Side-chain edits in a minibinder directed at the archaeal protein Alba

The target was Alba, a DNA/RNA-binding protein from Candidatus Bathyarchaeota. Its site comprised the edge of a β-strand, the face of a neighbouring helix, the beginning of a second helix and the adjoining loops. A 94-residue minibinder was modelled against this surface, and each mutant was built from and compared with the best design so far, called the incumbent. All structures and outcomes were computed rather than measured, so the effects on binding, however credible, remain predictions.

Target sequence: MGVKPIMNYVVACLTLFNSGSETVLIRARGKHINKAVDLVELLRRVFLKDAVVRDVRVGTDTLRRDDGRDAQVSIIEIILTPG

Starting binder sequence: SPNRKFLGFTLSEVKRLVEKIAKKRGKREAGTALVQFIAFLLISDEEGGVEMARELLKAAEGYEKPKNFTVYLDMSRKEMRRYMRRRFEELLNN

The first mutant carried Ile43→Tyr in the binder's second helix and ranked far lower than the starting design. Ile43 had rested against the target's Lys4, Tyr9 and Ala12, with a backbone hydrogen bond to Asn8. The mutant could not be placed reliably on Alba, so it could only be inferred that a large phenolic ring suited this spot poorly.

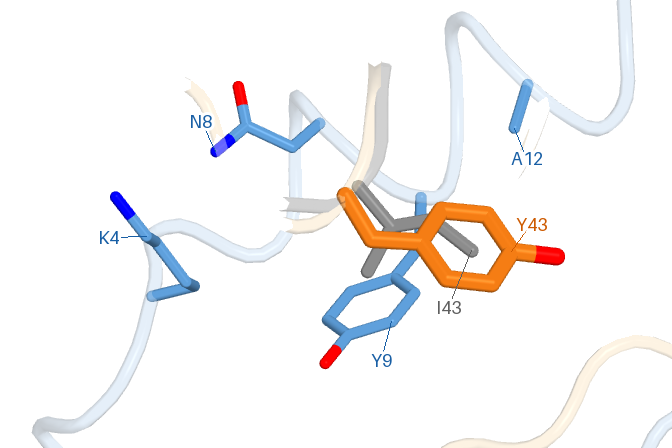
Ile43→Tyr, with the old side chain in gray, the new one in orange, and target residues Lys4, Asn8, Tyr9 and Ala12 in blue. In every panel, a dashed line is a polar contact in that particular model; some don't hold up in repeat predictions, and the text doesn't count them.

The paired loop edits Asp45→Ala and Ser76→Ala also ranked far lower. Asp45 had lain against the target's Asn8, while Ser76 only grazed its Lys4. Alanine removed a polar group at each position, but no dependable model of the complex emerged, and the two edits could not be judged separately.

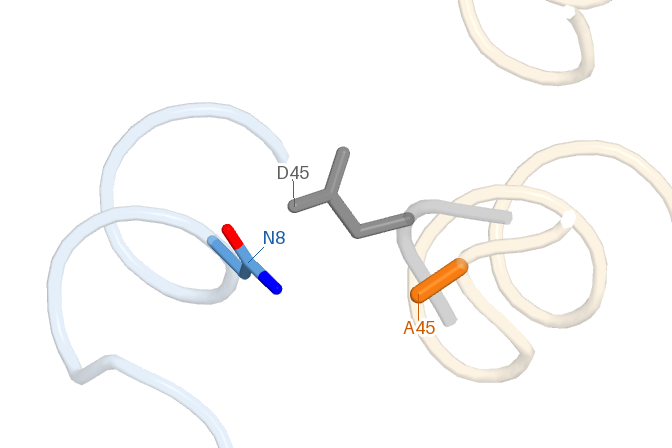
Asp45→Ala beside target Asn8, with the mutant laid onto the earlier design's pose.

With Ser76→Asp alone, the rank was about unchanged. A carboxylate might have attracted the target's nearby Lys4, but Asp76 formed no lasting contact. Lys4 also lost its contacts with the binder's Ile43 and Met75, apparently at little cost. The starting design remained the incumbent.

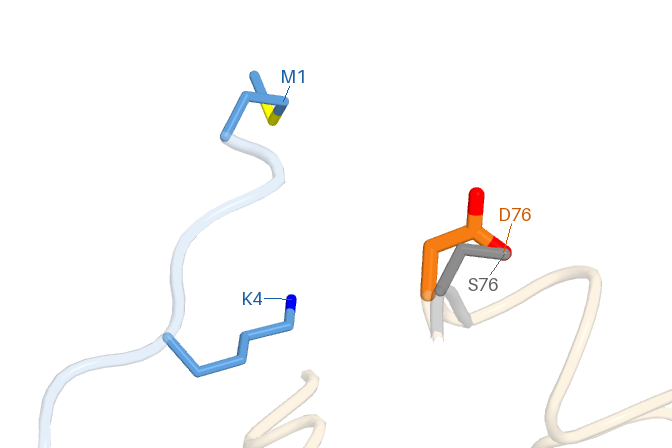
Ser76→Asp with target residues Met1 and Lys4.

Combining Leu73→Phe with Glu79→Gln gave a mutant that ranked lower. Leu73, in the loop following the binder's strand, had nestled among the target's Tyr9, Ile26, Lys35, Ala36 and Leu39. Phenylalanine exchanged Ile26 for Ala28 and His32, suggesting that the rigid ring sat differently in this hollow. Position 79, in the fourth helix, made no steady contact in either form, which made the ring the likelier cause without proving it.

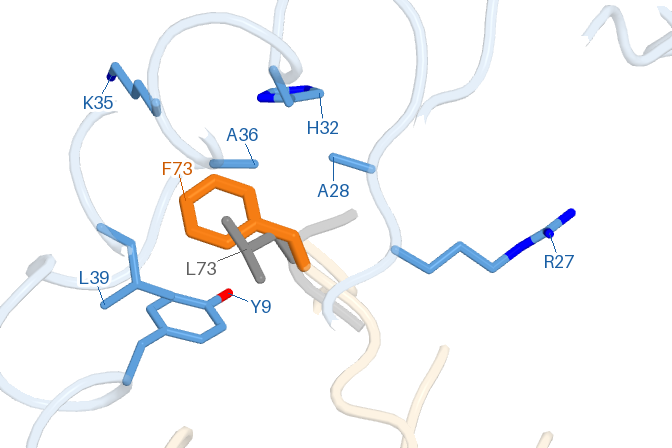
Leu73→Phe among target residues Tyr9, Ala28, His32, Lys35, Ala36 and Leu39.

A mutant bearing Ile43→Leu and Arg77→Glu ranked far lower. Leu43 still met the target's Tyr9 but left Ala12, and its backbone hydrogen bond moved from Asn8 to Lys4. The binder's Asp45 also stopped packing against Asn8. In the fourth helix, Arg77 had brushed target Lys4, and reversing its charge produced no stable salt bridge.

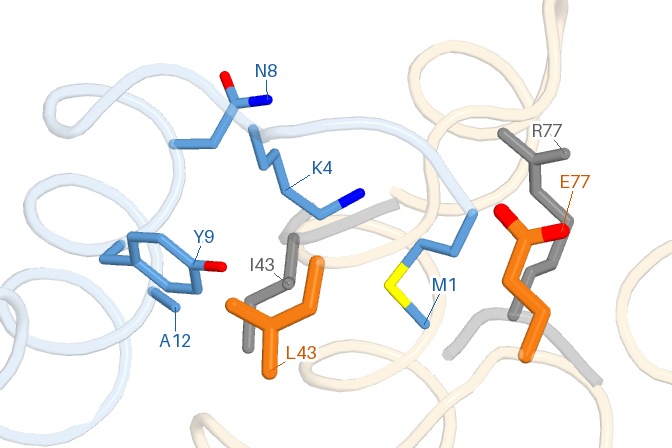
Ile43→Leu and Arg77→Glu with target residues Met1, Lys4, Asn8, Tyr9 and Ala12.

Ile43→Leu by itself likewise ranked far lower, so this edit sufficed for a large decline. Leucine retained the target's Tyr9 and Ala12 but lost Lys4 and the backbone bond to Asn8, and the binder's neighbouring Leu42 parted from target Thr15. Because leucine and isoleucine are isomers, the result pointed to shape, particularly where the side chain branches, as more important here than hydrophobicity alone.

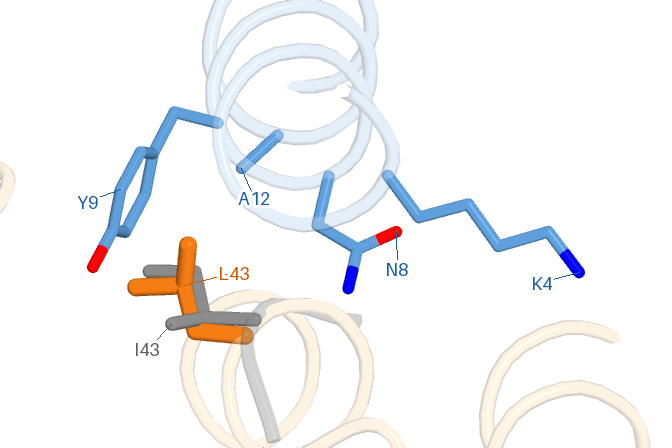
Ile43→Leu beside the target's Lys4, Asn8, Tyr9 and Ala12.

The strand edit Tyr72→Asp ranked higher, and this mutant became the incumbent. The tyrosine had lain against the target's Arg27, whereas aspartate only skimmed Arg27 and Tyr9. On either side, the binder's Val71 gained target Tyr9 and Leu73 lost target Ile26. A negative charge near the arginine may have helped, or the strand may have settled differently, but no salt bridge appeared and the contacts offered no clear explanation.

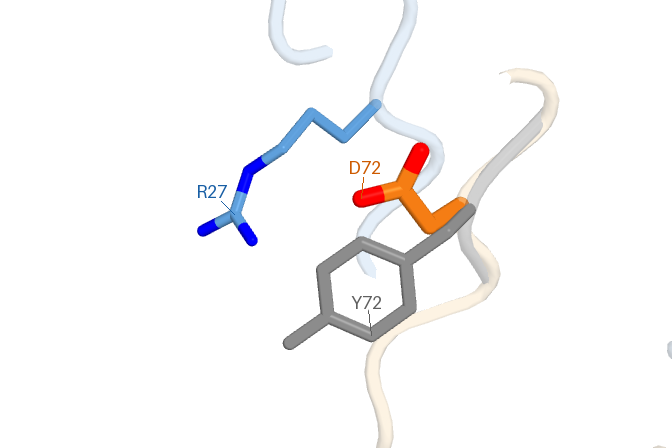
Tyr72→Asp next to target Arg27.

Leu73→Ile together with Asp74→Gln ranked lower than this new incumbent. Ile73 reached the target's Ile26 and made a backbone hydrogen bond to Tyr9, but gave up Leu39. Asp74 had held target Arg29 through a salt bridge and a hydrogen bond to its backbone; neutral glutamine stayed close but formed neither. That loss was a plausible cause, although the altered branching at position 73 could have contributed.

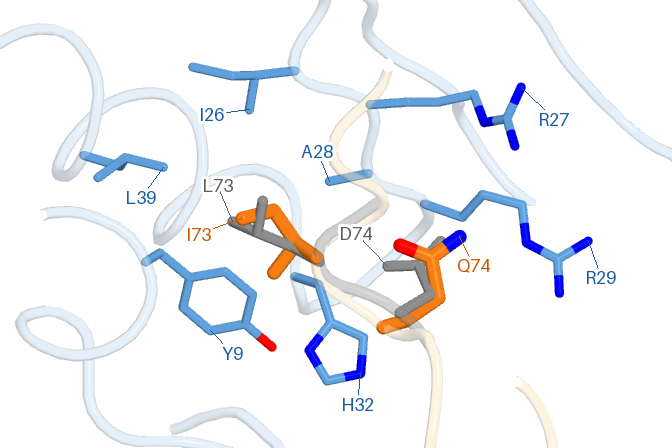
Leu73→Ile and Asp74→Gln with target residues including Tyr9, Ile26, Arg29, His32 and Leu39.

The Ile43→Val mutant ranked lower. Valine preserved the contact with target Tyr9 and the backbone bond to Asn8 but, being one carbon smaller, no longer reached Lys4 or Ala12. The decline was milder than that seen with leucine, consistent with a position that favored both branching at the β-carbon and the full length of isoleucine.

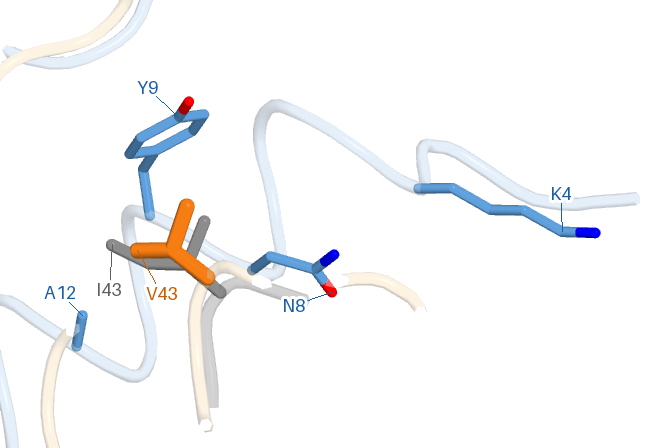
Ile43→Val with target residues Lys4, Asn8, Tyr9 and Ala12.

Two strand edits, Thr70→Val and Val71→Ile, left the rank about level and were not retained. Val70 kept the target's Leu25 but lost Arg27, while Ile71 added Leu16 to its contacts with Tyr9 and Val24. The backbone bonds from position 71 to target Leu25 and Arg27 persisted, as expected of exchanges among β-branched residues, which suit strands well.

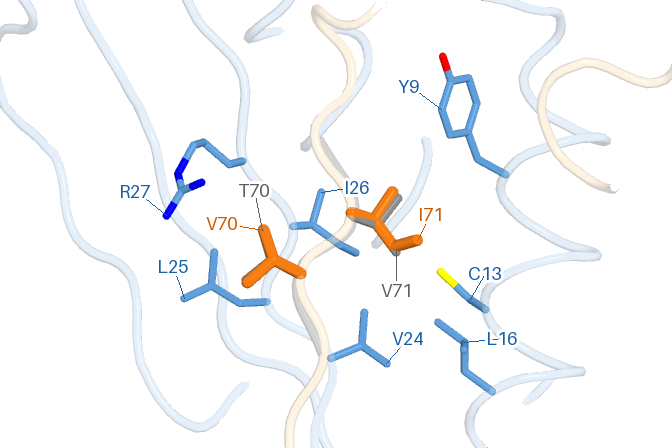
Thr70→Val and Val71→Ile facing target residues including Tyr9, Leu16, Val24, Leu25 and Arg27.

When Val35→His was paired with Phe69→Met, the mutant ranked higher, and both edits were carried forward. In the second helix, His35 pressed against target Leu16, which valine had scarcely reached. Met69, on the strand, kept phenylalanine's contact with Leu16 and its backbone bonds to Thr23 and Leu25. The binder's Ala39 also gained Leu16, and Val71 gained target Cys13. Flexible methionine may have let the surfaces close together while histidine supplied reach, but neither edit was tested alone.

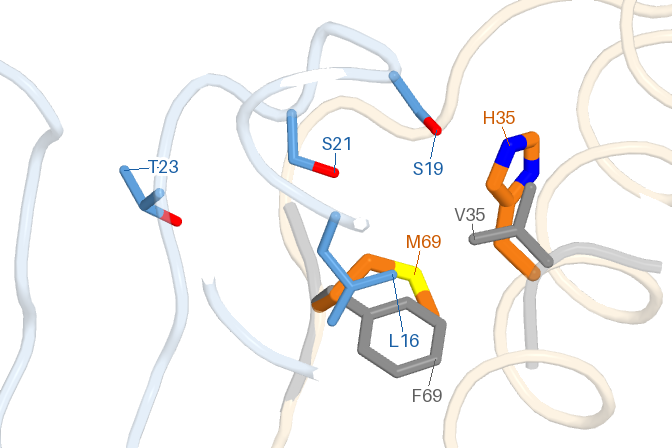
Val35→His and Phe69→Met with target residues Leu16, Ser19, Ser21 and Thr23.

Lys67→Tyr with Asp74→Glu ranked about the same as the incumbent. Tyr67, in the loop before the strand, lost lysine's backbone bonds to the target's Glu22 and Thr23 and merely brushed Ser21. Glu74 gave up the salt bridge with target Arg29, but kept the bond to its backbone and added one to His32. The new bond may have offset some of the losses.

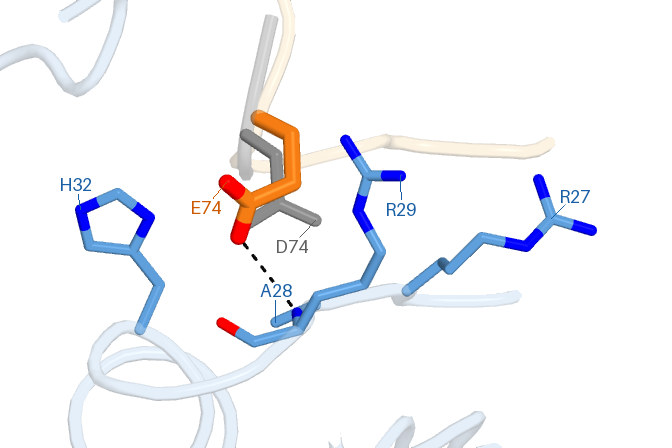
Asp74→Glu beside the target's Arg27, Ala28, Arg29 and His32.

The mutant containing Pro66→Asn and Leu73→His ranked lower. Asn66 lacked the backbone hydrogen bond that proline had made to target Ser21. His73 stayed against the target's Tyr9 and Lys35 but lost Ala36 and Leu39, and the binder's adjacent Asp74 lost its bond to the backbone of target Arg29. A polar ring probably matched this largely nonpolar hollow poorly, though its effect was not isolated.

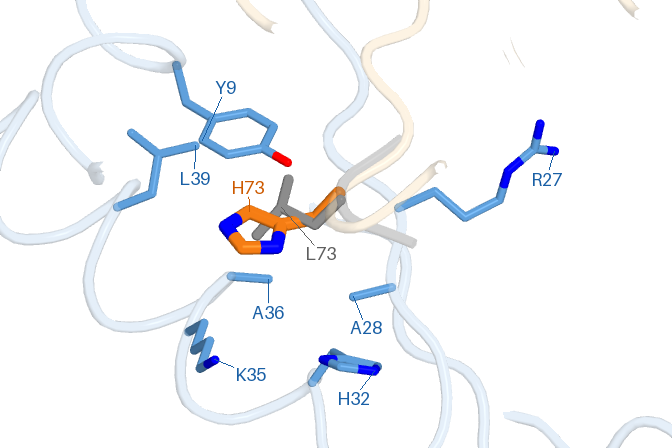
Leu73→His among target residues including Tyr9, Lys35, Ala36 and Leu39.

Little change in rank followed Val71→Ile and Arg77→Lys. The larger Ile71 added the target's Ala12 and Leu16 to Tyr9, Cys13 and Val24. Arg77 had placed a positive charge near target Lys4, and lysine, also positive, made only glancing contact there. More extensive packing thus brought no evident benefit in this pairing.

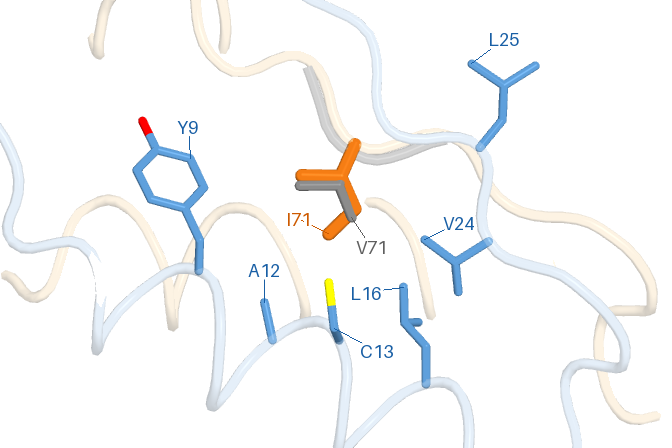
Val71→Ile with target residues Tyr9, Ala12, Cys13, Leu16, Val24 and Leu25.

Ile43→Phe ranked far lower. The ring retained the target's Tyr9 and Ala12 and extended to Cys13 and Leu16, while the backbone bond shifted from Asn8 to Lys4. Elsewhere, the binder's Leu42, Leu57 and Pro66 lost their respective contacts with target Val11, Thr15 and Ser21. The added bulk seemed to be accommodated at the expense of the surrounding interface, in keeping with the result for tyrosine.

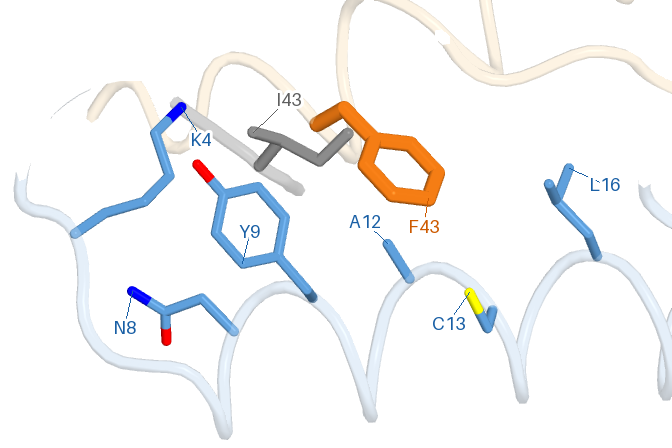
Ile43→Phe beside target residues Lys4, Asn8, Tyr9, Ala12, Cys13 and Leu16.

Thr70→Glu, combined with Val71→Ile, ranked on a par with the incumbent. Glu70 stayed against target Leu25 and formed a salt bridge with Arg27, and Ile71 again reached Ala12 and Leu16. Surface salt bridges often barely repay the cost of displacing water from their charges, which may explain why this one brought no apparent advantage.

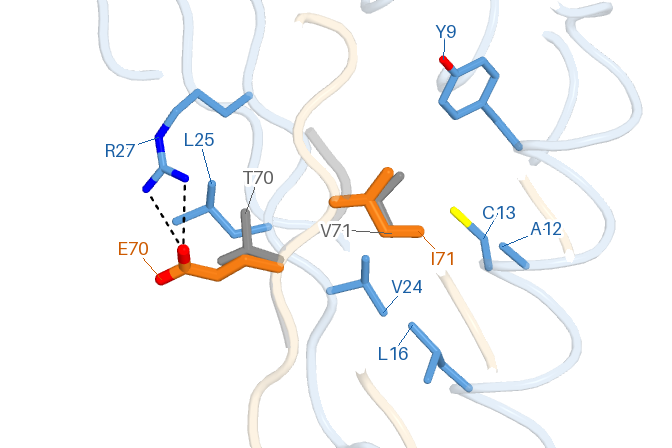
Thr70→Glu and Val71→Ile with target residues including Ala12, Leu16, Leu25 and Arg27.

Nor did Met69→Ile with Arg77→Pro appreciably move the rank. Isoleucine reproduced methionine's contact with target Leu16 and its backbone pairing with Thr23 and Leu25, suggesting that either aliphatic shape could serve. Proline removed the like charge near target Lys4, while the binder's Pro66 and Asn68 traded hydrogen bonds to target Ser21 and Thr23 for simple packing. The incumbent was kept.

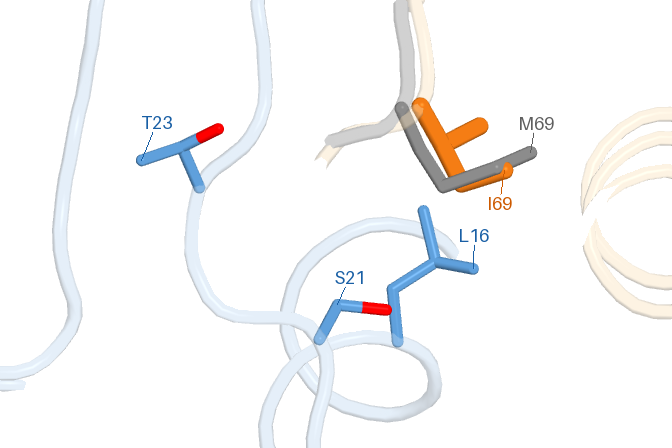
Met69→Ile with the target's Leu16, Ser21 and Thr23.

A mutant with Asp72→Tyr and Leu73→Ala ranked higher and replaced the incumbent. The restored tyrosine lay against target Arg27 again. Alanine gave up leucine's packing with the target's Tyr9, Lys35, Ala36 and Leu39, but kept the backbone pairing with Arg27 and gained a backbone hydrogen bond to Lys35. A small side chain may have let the loop's main chain approach more favorably. Since aspartate had earlier outranked tyrosine, alanine was the likelier source of the gain, although the two positions may have depended on each other.

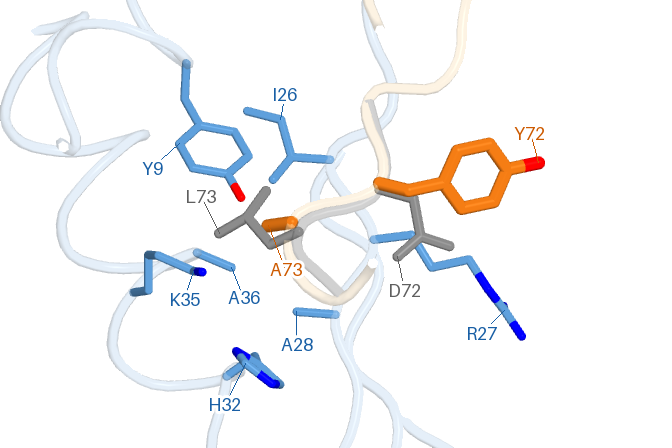
Asp72→Tyr and Leu73→Ala with target residues including Tyr9, Arg27, Lys35 and Ala36.

Pro66→Thr with Thr70→Val ranked about equal to that design and was not adopted. Thr66 lost the backbone bond to target Ser21, but the binder's Lys65 formed hydrogen bonds to Ser21 and the backbone of Ser19, and its Lys67 made a salt bridge with target Glu22. Val70 rested on target Leu25, which threonine had only grazed. The loop appeared to have swapped one set of polar contacts for a comparable one.

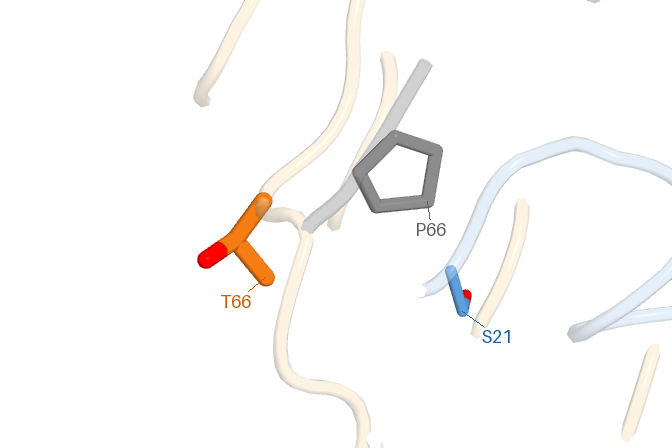
Pro66→Thr beside target Ser21.

The best design overall was therefore the mutant produced by Asp72→Tyr and Leu73→Ala. It ranked far higher than the start and had a confidently predicted interface. With position 72 back to tyrosine, its net edits were Val35→His, Phe69→Met and Leu73→Ala.

Final binder sequence: SPNRKFLGFTLSEVKRLVEKIAKKRGKREAGTALHQFIAFLLISDEEGGVEMARELLKAAEGYEKPKNMTVYADMSRKEMRRYMRRRFEELLNN

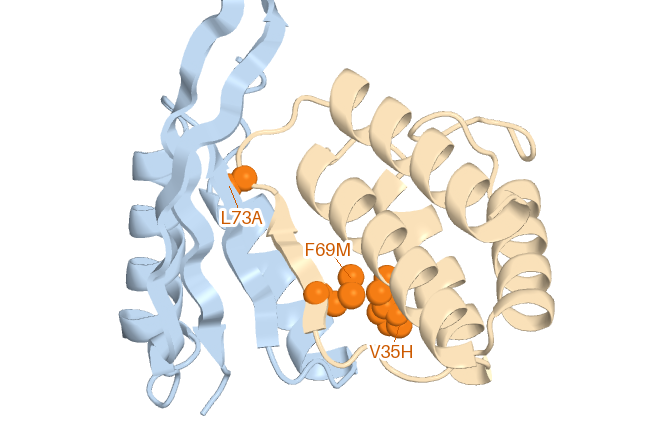
The final complex, with the target in pale blue, the binder in pale orange and the side chains that differ from the start as orange spheres.

Taken together, the predictions favored a binder that paired its backbone at positions 67, 69, 71 and 73 with Alba's Glu22 to Arg27 and laid a helix across the target's Asn8 to Leu16. The clearest preference was for isoleucine at binder position 43, against target Tyr9 and Ala12, where shorter, differently branched and aromatic replacements all ranked lower. Around target Leu16, the favored combination was His35 with a nonaromatic hydrophobic residue such as methionine at 69.

At binder position 73 the predictions favored alanine, alongside Tyr72, and disfavored mutants carrying phenylalanine, isoleucine or histidine, although each came with a second edit. They were also consistent with keeping an acidic residue at 74, near target Arg29, and argued against reducing Asp45 and Ser76 to alanine together. Positions 70 and 71 tolerated the replacements tried, but extra packing or a new salt bridge there brought no clear gain in predicted binding.